# Fitting a minibinder to the cysteine loop of a sulfurtransferase

The site on this rhodanese-related sulfurtransferase from Rhodobacterales posed a mixed chemical problem. A cysteine-bearing loop of small residues leads into a helix, and charged side chains lie close to nonpolar ones. A binder covering such a surface must compensate for the water it displaces from polar groups while also matching their shape.

Target sequence: MLNFMMGRQATASRMSPQEAVTKSKNGEVIVVDVRDHNELMMTGKAEGAVHIPLSVLQMQVNPSSPDFHPALDTSKPIAVYCASGARSSMAAQVFQQHGFDEVHNIGGLGHWQMAGGNIERA

Starting 65-residue minibinder: SEEERKRILKEFKKAEKEVLKIAKKLIKEGKNEEAKSIMVPIVMKYGQYAETPEMAKLMEKLFNQ

This is the structural model for those sequences.
Amino acid sequence: MLNFMMGRQATASRMSPQEAVTKSKNGEVIVVDVRDHNELMMTGKAEGAVHIPLSVLQMQVNPSSPDFHPALDTSKPIAVYCASGARSSMAAQVFQQHGFDEVHNIGGLGHWQMAGGNIERA
Amino acid sequence: SEEERKRILKEFKKAEKEVLKIAKKLIKEGKNEEAKSIMVPIVMKYGQYAETPEMAKLMEKLFNQ
């Protein structure tokens, strides 16, 4: 029982894109888009998502930094996405290193859309 | 340009094939940090142009372990 729970904690939590869409509407999760600016200009982003490009994420997720992003809150779960999940896998680790206890890689913008998530233009 | 995009995608496919082969071997040898060191540059360089399910799956494994 304990080893099973420890094993589950040792792997990334897998909030589904559908759960993220539902929880985002309720203010229960902060959705983060870590793609480059040009990608958002072409596609928009998940409705209500915070946009923090992976290249500057380290600077903006440290709660002790003056550059800490004002839309982030360490008391809430984070759901990160990129185009397919590769960049957001790295992003999830960066969040975890800065005091975010619950961080989920929800894959790509396409997964958000397939789950019924709305798109907002940047 | 479309020609530039095709060139970038060709570069990505070649780099991906080589890096995935080496990264899988490194992971089997327990050298996850070395596997990260060769995969991260590929994801960072090409991610806005192309991400594949195989790259995403392996990245998730490396960064969740």

All structures and outcomes described here were predicted by modelling, and none was tested experimentally. Each round made one or two replacements in the parent sequence, meaning the best design up to that point.

## The cysteine loop and neighbouring helix

Round 1 tested A56Y in binder helix 3, where Ala56 rested against target Gly85 and Ala86. The binder ended up with far worse predicted binding than the parent sequence. No reliable complex was obtained, possibly because a position so close to the target backbone had no room for an aromatic ring.

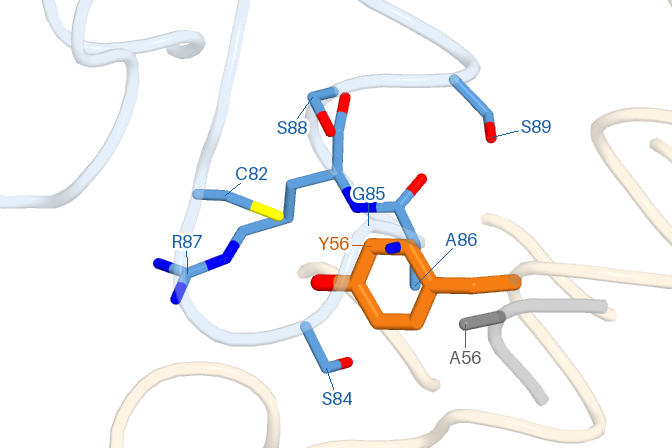
A56Y is overlaid on the earlier pose near target Gly85 and Ala86, with the old side chain gray, the new one orange and target residues blue. Dashes in these pictures mark polar contacts in a single prediction; the text goes by what most predictions agree on, which may be fewer bonds.

Round 2 tested E51D in the loop between binder helices 2 and 3. Glu51 hydrogen-bonded to target Ser84 and the backbone of Ser84 and Gly85, touched Ala86, and formed a salt bridge with Arg87. Following this replacement, the target was predicted to be bound better, and E51D was carried forward.

Asp51 kept the salt bridge, settled against target Cys82, Ala83, Ser84 and Arg87, and hydrogen-bonded to the backbone from Ala83 through Ala86. Being one methylene shorter probably let it seat its carboxylate among the loop's backbone NH groups, an arrangement well suited to an anion. This apparently outweighed the loss of binder Val43's contact with target Ala86 and of binder Gly47's backbone hydrogen bond to target Arg87.

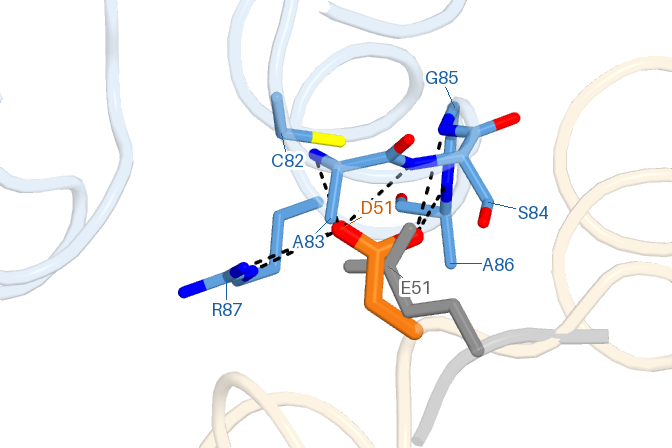
E51D is shown with the target segment from Cys82 to Arg87.

Round 3 combined M44R/P53E. Binder Met44 in helix 2 lay against target Leu54 and Met90, while Pro53 in helix 3 only grazed target Ser84. In this mutant, predicted binding was greatly diminished, and its position on the target was uncertain. A charge facing the nonpolar patch may have been responsible, although the effect of removing the proline could not be separated.

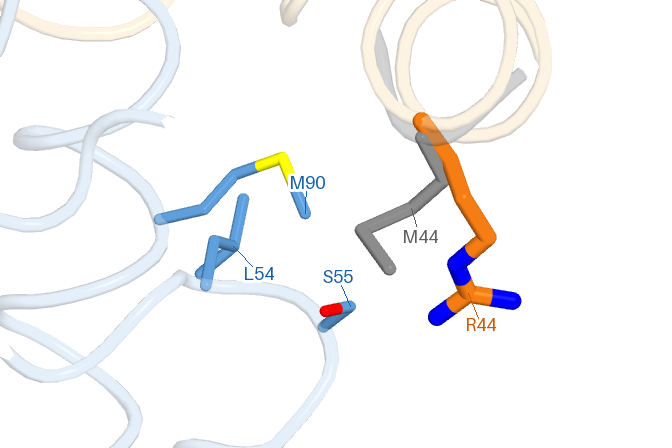
M44R is overlaid on the earlier pose beside target Leu54, Ser55 and Met90.

Round 4 introduced M59Q in binder helix 3, where Met59 contacted target Ala86 and Met90. The binder came out far weaker in the prediction and could not be placed reliably. Glutamine is similar to methionine in length, so the likely cause was its polar amide meeting a hydrophobic surface.

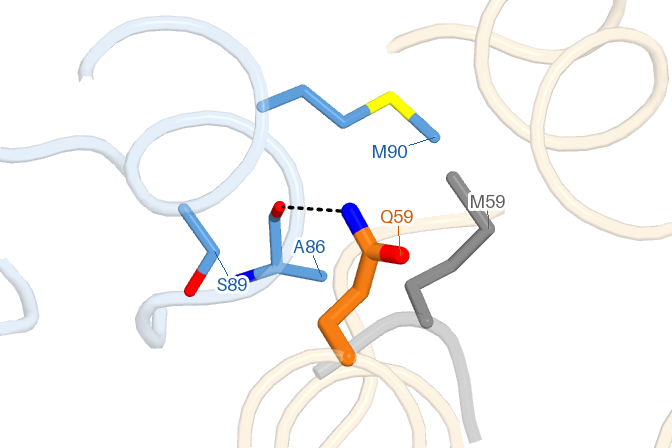
M59Q is shown with target Ala86, Ser89 and Met90.

Round 5 made D51T, replacing the binder aspartate that engaged the target's loop backbone and Arg87. After this change, the target was expected to be bound far less well than by the parent sequence. Thr51 retained hydrogen bonds only to target Ser84, and binder Ala56 lost contact with the target's Ser84 to Ala86 stretch. Binder Val43 and Gly47 recovered their earlier contacts, and Glu60 gained a hydrogen bond to target Ser89, without making up the deficit. A short, neutral hydroxyl side chain apparently could not stand in for the carboxylate.

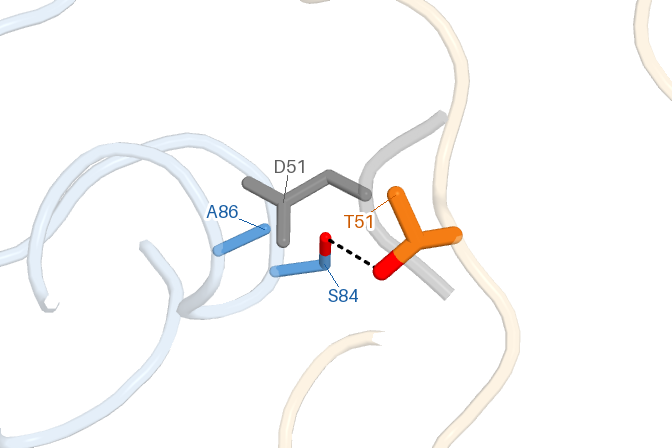
D51T is shown near target Ser84 and Ala86, with the earlier binder overlaid on the new pose.

## Helix 3 and the loop before it

Round 6 tested F63Q, at a binder ring that lay across target Ser89, Met90 and Gln93. The mutant's computed binding was sharply reduced. Gln63 hydrogen-bonded to target Ser89 but lost the ring's packing. Elsewhere, binder Gln48 gained a hydrogen bond to target Asp36, and binder Glu60 lost its backbone hydrogen bond to target Ser89. The new polar contacts probably counted for less than the surface the ring had buried.

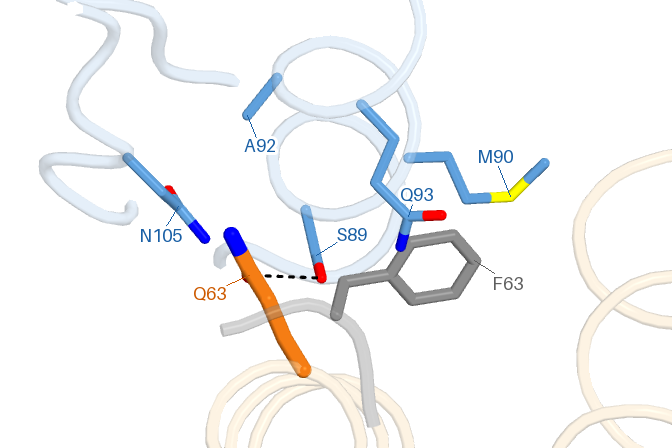
F63Q is shown with target Ser89, Met90 and Gln93.

Round 7 paired T52L/E60Q. Binder Thr52 brushed target Ser84, while Glu60 made a salt bridge with target Arg14 and a backbone hydrogen bond to Ser89. The binder ended up far worse in modelled binding, with no dependable placement. Neutralizing position 60 would remove the charge pairing, and leucine might disturb the turn into helix 3, but neither effect was isolated.

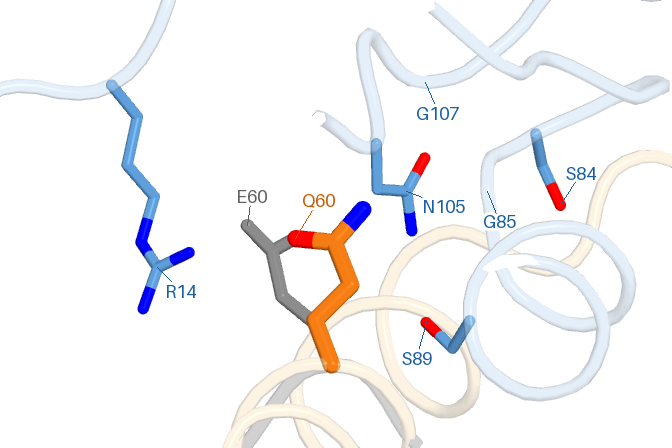
E60Q is shown with target Arg14, Ser89 and Asn105.

Round 8 introduced M59D/F63M. Both original binder residues touched target Met90, with Met59 also reaching target Ala86 and Phe63 reaching target Ser89 and Gln93. Following these replacements, the target was predicted to be held far more weakly, and the binding geometry was unresolved. The cost of burying a carboxylate would fit the result for M59Q, although loss of the ring may have contributed.

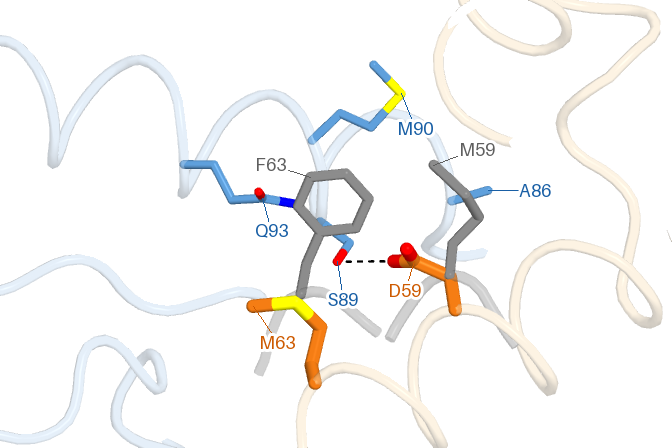
M59D/F63M is shown with target Ala86, Ser89, Met90 and Gln93.

Round 9 tested T52Y alone, at the binder loop residue that made only glancing contact with target Ser84. Predicted binding of the mutant was greatly diminished, and no convincing complex emerged. So slight a contact did not explain the loss. Threonine may have supported the local backbone shape, or larger residues may have crowded the loop, and either reading would also fit T52L.

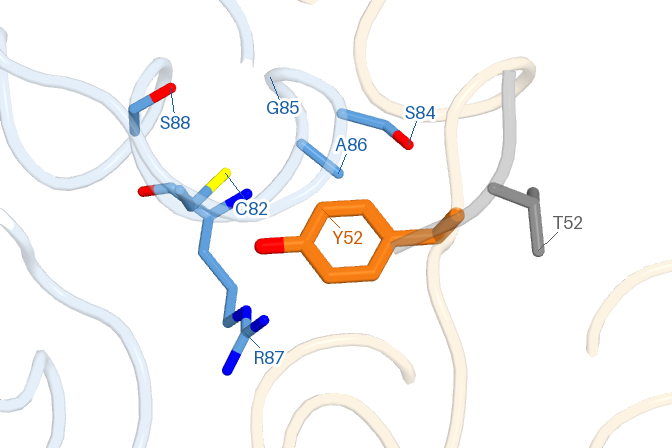
T52Y is overlaid on the earlier pose near target Cys82, Ser84 and Gly85.

Round 10 made D51A, at the binder residue that bonded to the target backbone from Ala83 to Ala86 and paired with Arg87. The binder ended up with much poorer predicted binding and no well-defined position. A methyl group offers neither hydrogen bonds nor charge, which supported the interpretation of D51T.

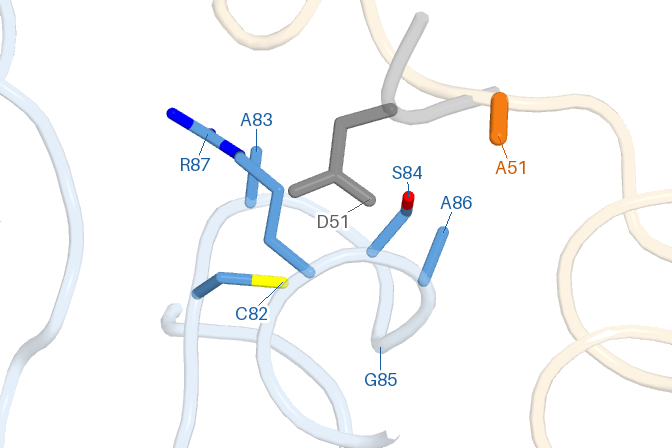
D51A is shown with target Cys82 through Arg87.

## Helix 2 and helix 3

Round 11 combined V40T/E60D. Binder Val40 in helix 2 touched target Met90, and Glu60 engaged target Arg14 and Ser89. Following these replacements, the target was predicted to be bound better than by the parent sequence, and both were kept.

Thr40, similar in shape to valine, still touched target Met90. Asp60 preserved the salt bridge with target Arg14 but lacked the backbone hydrogen bond to Ser89. The contacts therefore did not explain the gain, and neither replacement could be credited alone.

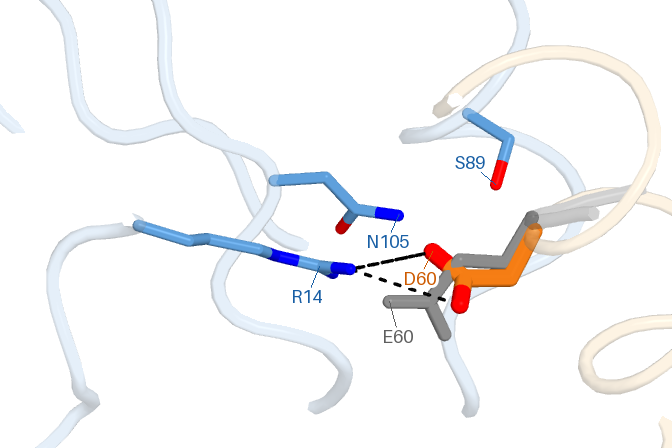
E60D is shown with target Arg14, Ser89 and Asn105.

Round 12 tested T40L/A56N. Binder Thr40 contacted target Met90, and Ala56 sat against target Ser84, Gly85 and Ala86. This mutant's expected binding fell steeply, and its contacts could not be assigned. Crowding at position 56 would agree with A56Y, though the larger leucine might also have fitted poorly.

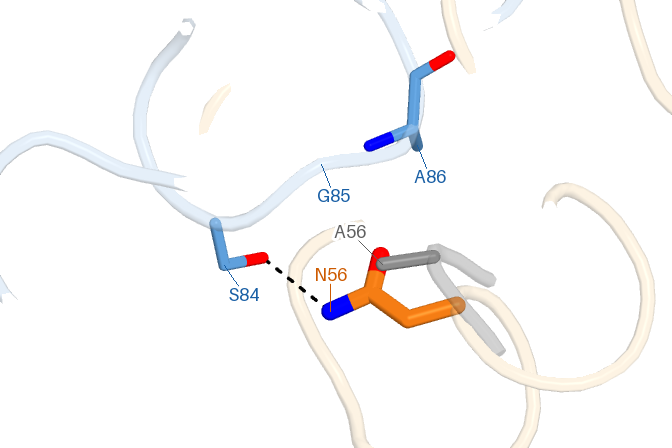
A56N is shown with target Ser84, Gly85 and Ala86.

Round 13 introduced V43M/D60W. Binder Val43 in helix 2 leaned on target Arg87 and Met90, while Asp60 paired with target Arg14. The binder came out far worse in predicted binding and lacked a reliable orientation. Tryptophan cannot form the salt bridge, and both replacements added bulk, so either could have been responsible.

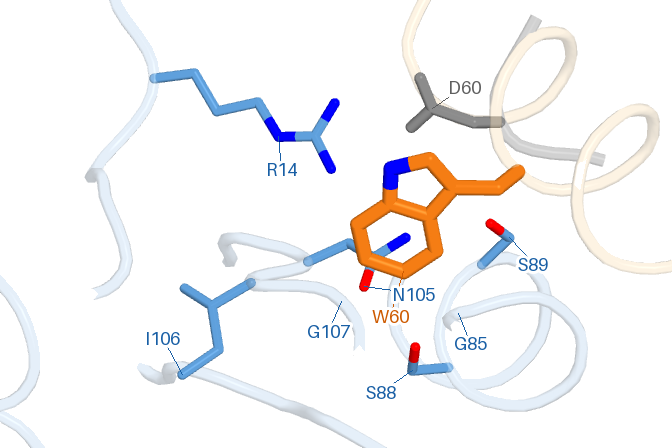
D60W is overlaid on the earlier pose near target Arg14, Ser89 and Asn105.

Round 14 tested P41K in binder helix 2, where Pro41 had no persistent contact with the target. The mutant's predicted binding was enhanced, and it became the parent sequence. Lys41 also made no lasting contact, but binder Gln48 gained hydrogen bonds to target Asp36 and Asn38. Proline lacks the backbone NH needed for regular helical hydrogen bonding, so its removal may have relaxed the helix and repositioned the following loop.

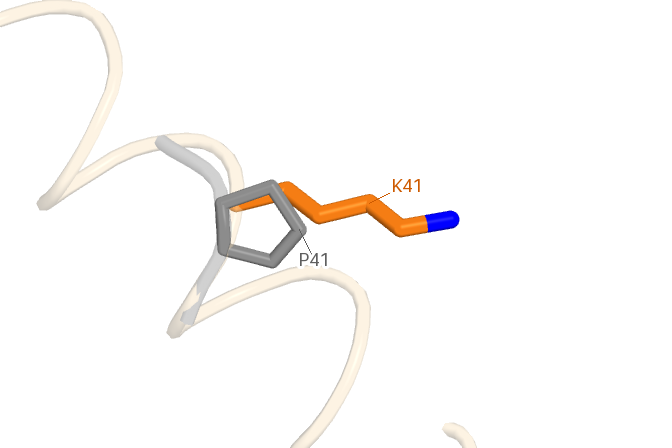
P41K is shown with no target residue near enough to be drawn.

## The binder's connecting loop

Round 15 applied D51A to the updated parent sequence, in which Asp51 contacted the target from Cys82 through Arg87. After this replacement, the target was again predicted to be bound far worse, with no trustworthy arrangement of the complex. The intervening gains had apparently not made the carboxylate dispensable.

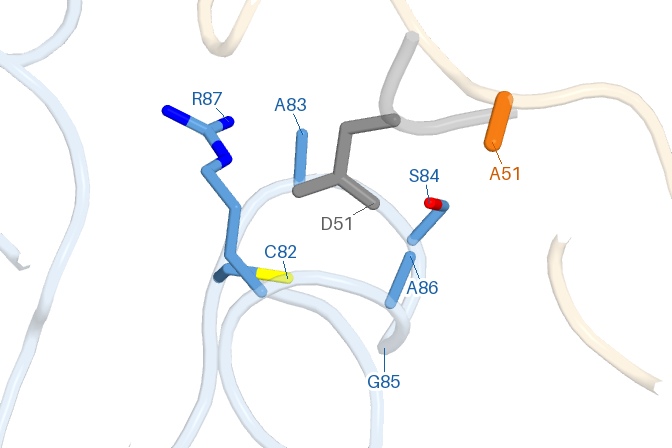
D51A is shown beside the target stretch from Cys82 to Arg87.

Round 16 paired A50N/D51M. Binder Ala50 lightly touched target Ala86, while Asp51 held the target's loop backbone and Arg87. The binder ended up with far weaker computed binding and no settled placement. Loss of the carboxylate was the likely cause, as with threonine and alanine, although a contribution from Asn50 could not be excluded.

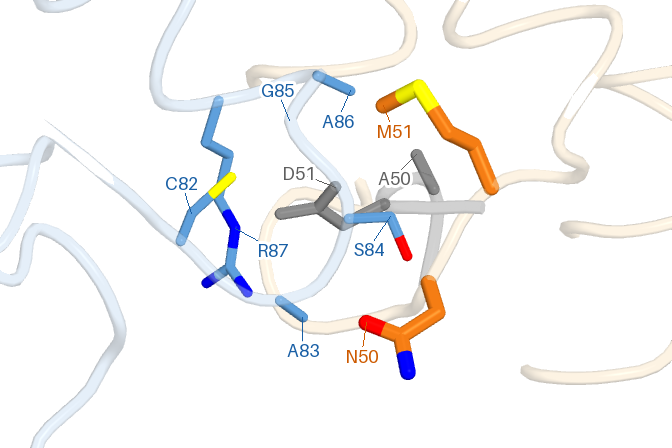
A50N/D51M is overlaid on the earlier pose with target Cys82 through Arg87.

## The whole interface

The best design carried V40T/P41K/E51D/E60D. Its predicted binding was far better than that of the starting design, and its interface was modelled with confidence.

Best sequence: SEEERKRILKEFKKAEKEVLKIAKKLIKEGKNEEAKSIMTKIVMKYGQYADTPEMAKLMDKLFNQ

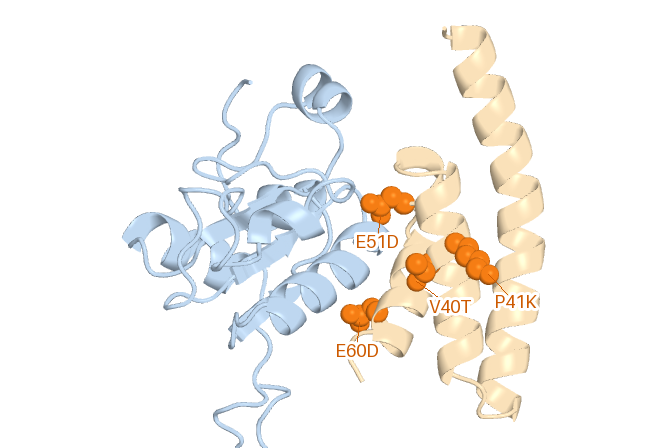
The whole complex shows the target in pale blue and the binder in pale orange, with side chains that differ from the start as orange spheres.

The predictions most clearly favored a carboxylate at binder position 51, aspartate over glutamate, to engage the target's loop backbone and Arg87. Nearby, they favored a small Ala56 against the target backbone and retention of Thr52. Around target Met90, they favored hydrophobic Met59 and Phe63 on the binder, with Val43, Met44 and a compact residue at position 40 supported only by paired replacements.

At the edges, the favored binder had an acid at position 60 facing target Arg14, likewise tested only in pairs, and Gln48 bonding to target Asp36 and Asn38, with lysine rather than proline at position 41. The predictions argued against neutral residues at binder position 51, bulk at 52 or 56, and amide or charged side chains in place of the hydrophobic residues covering target Met90.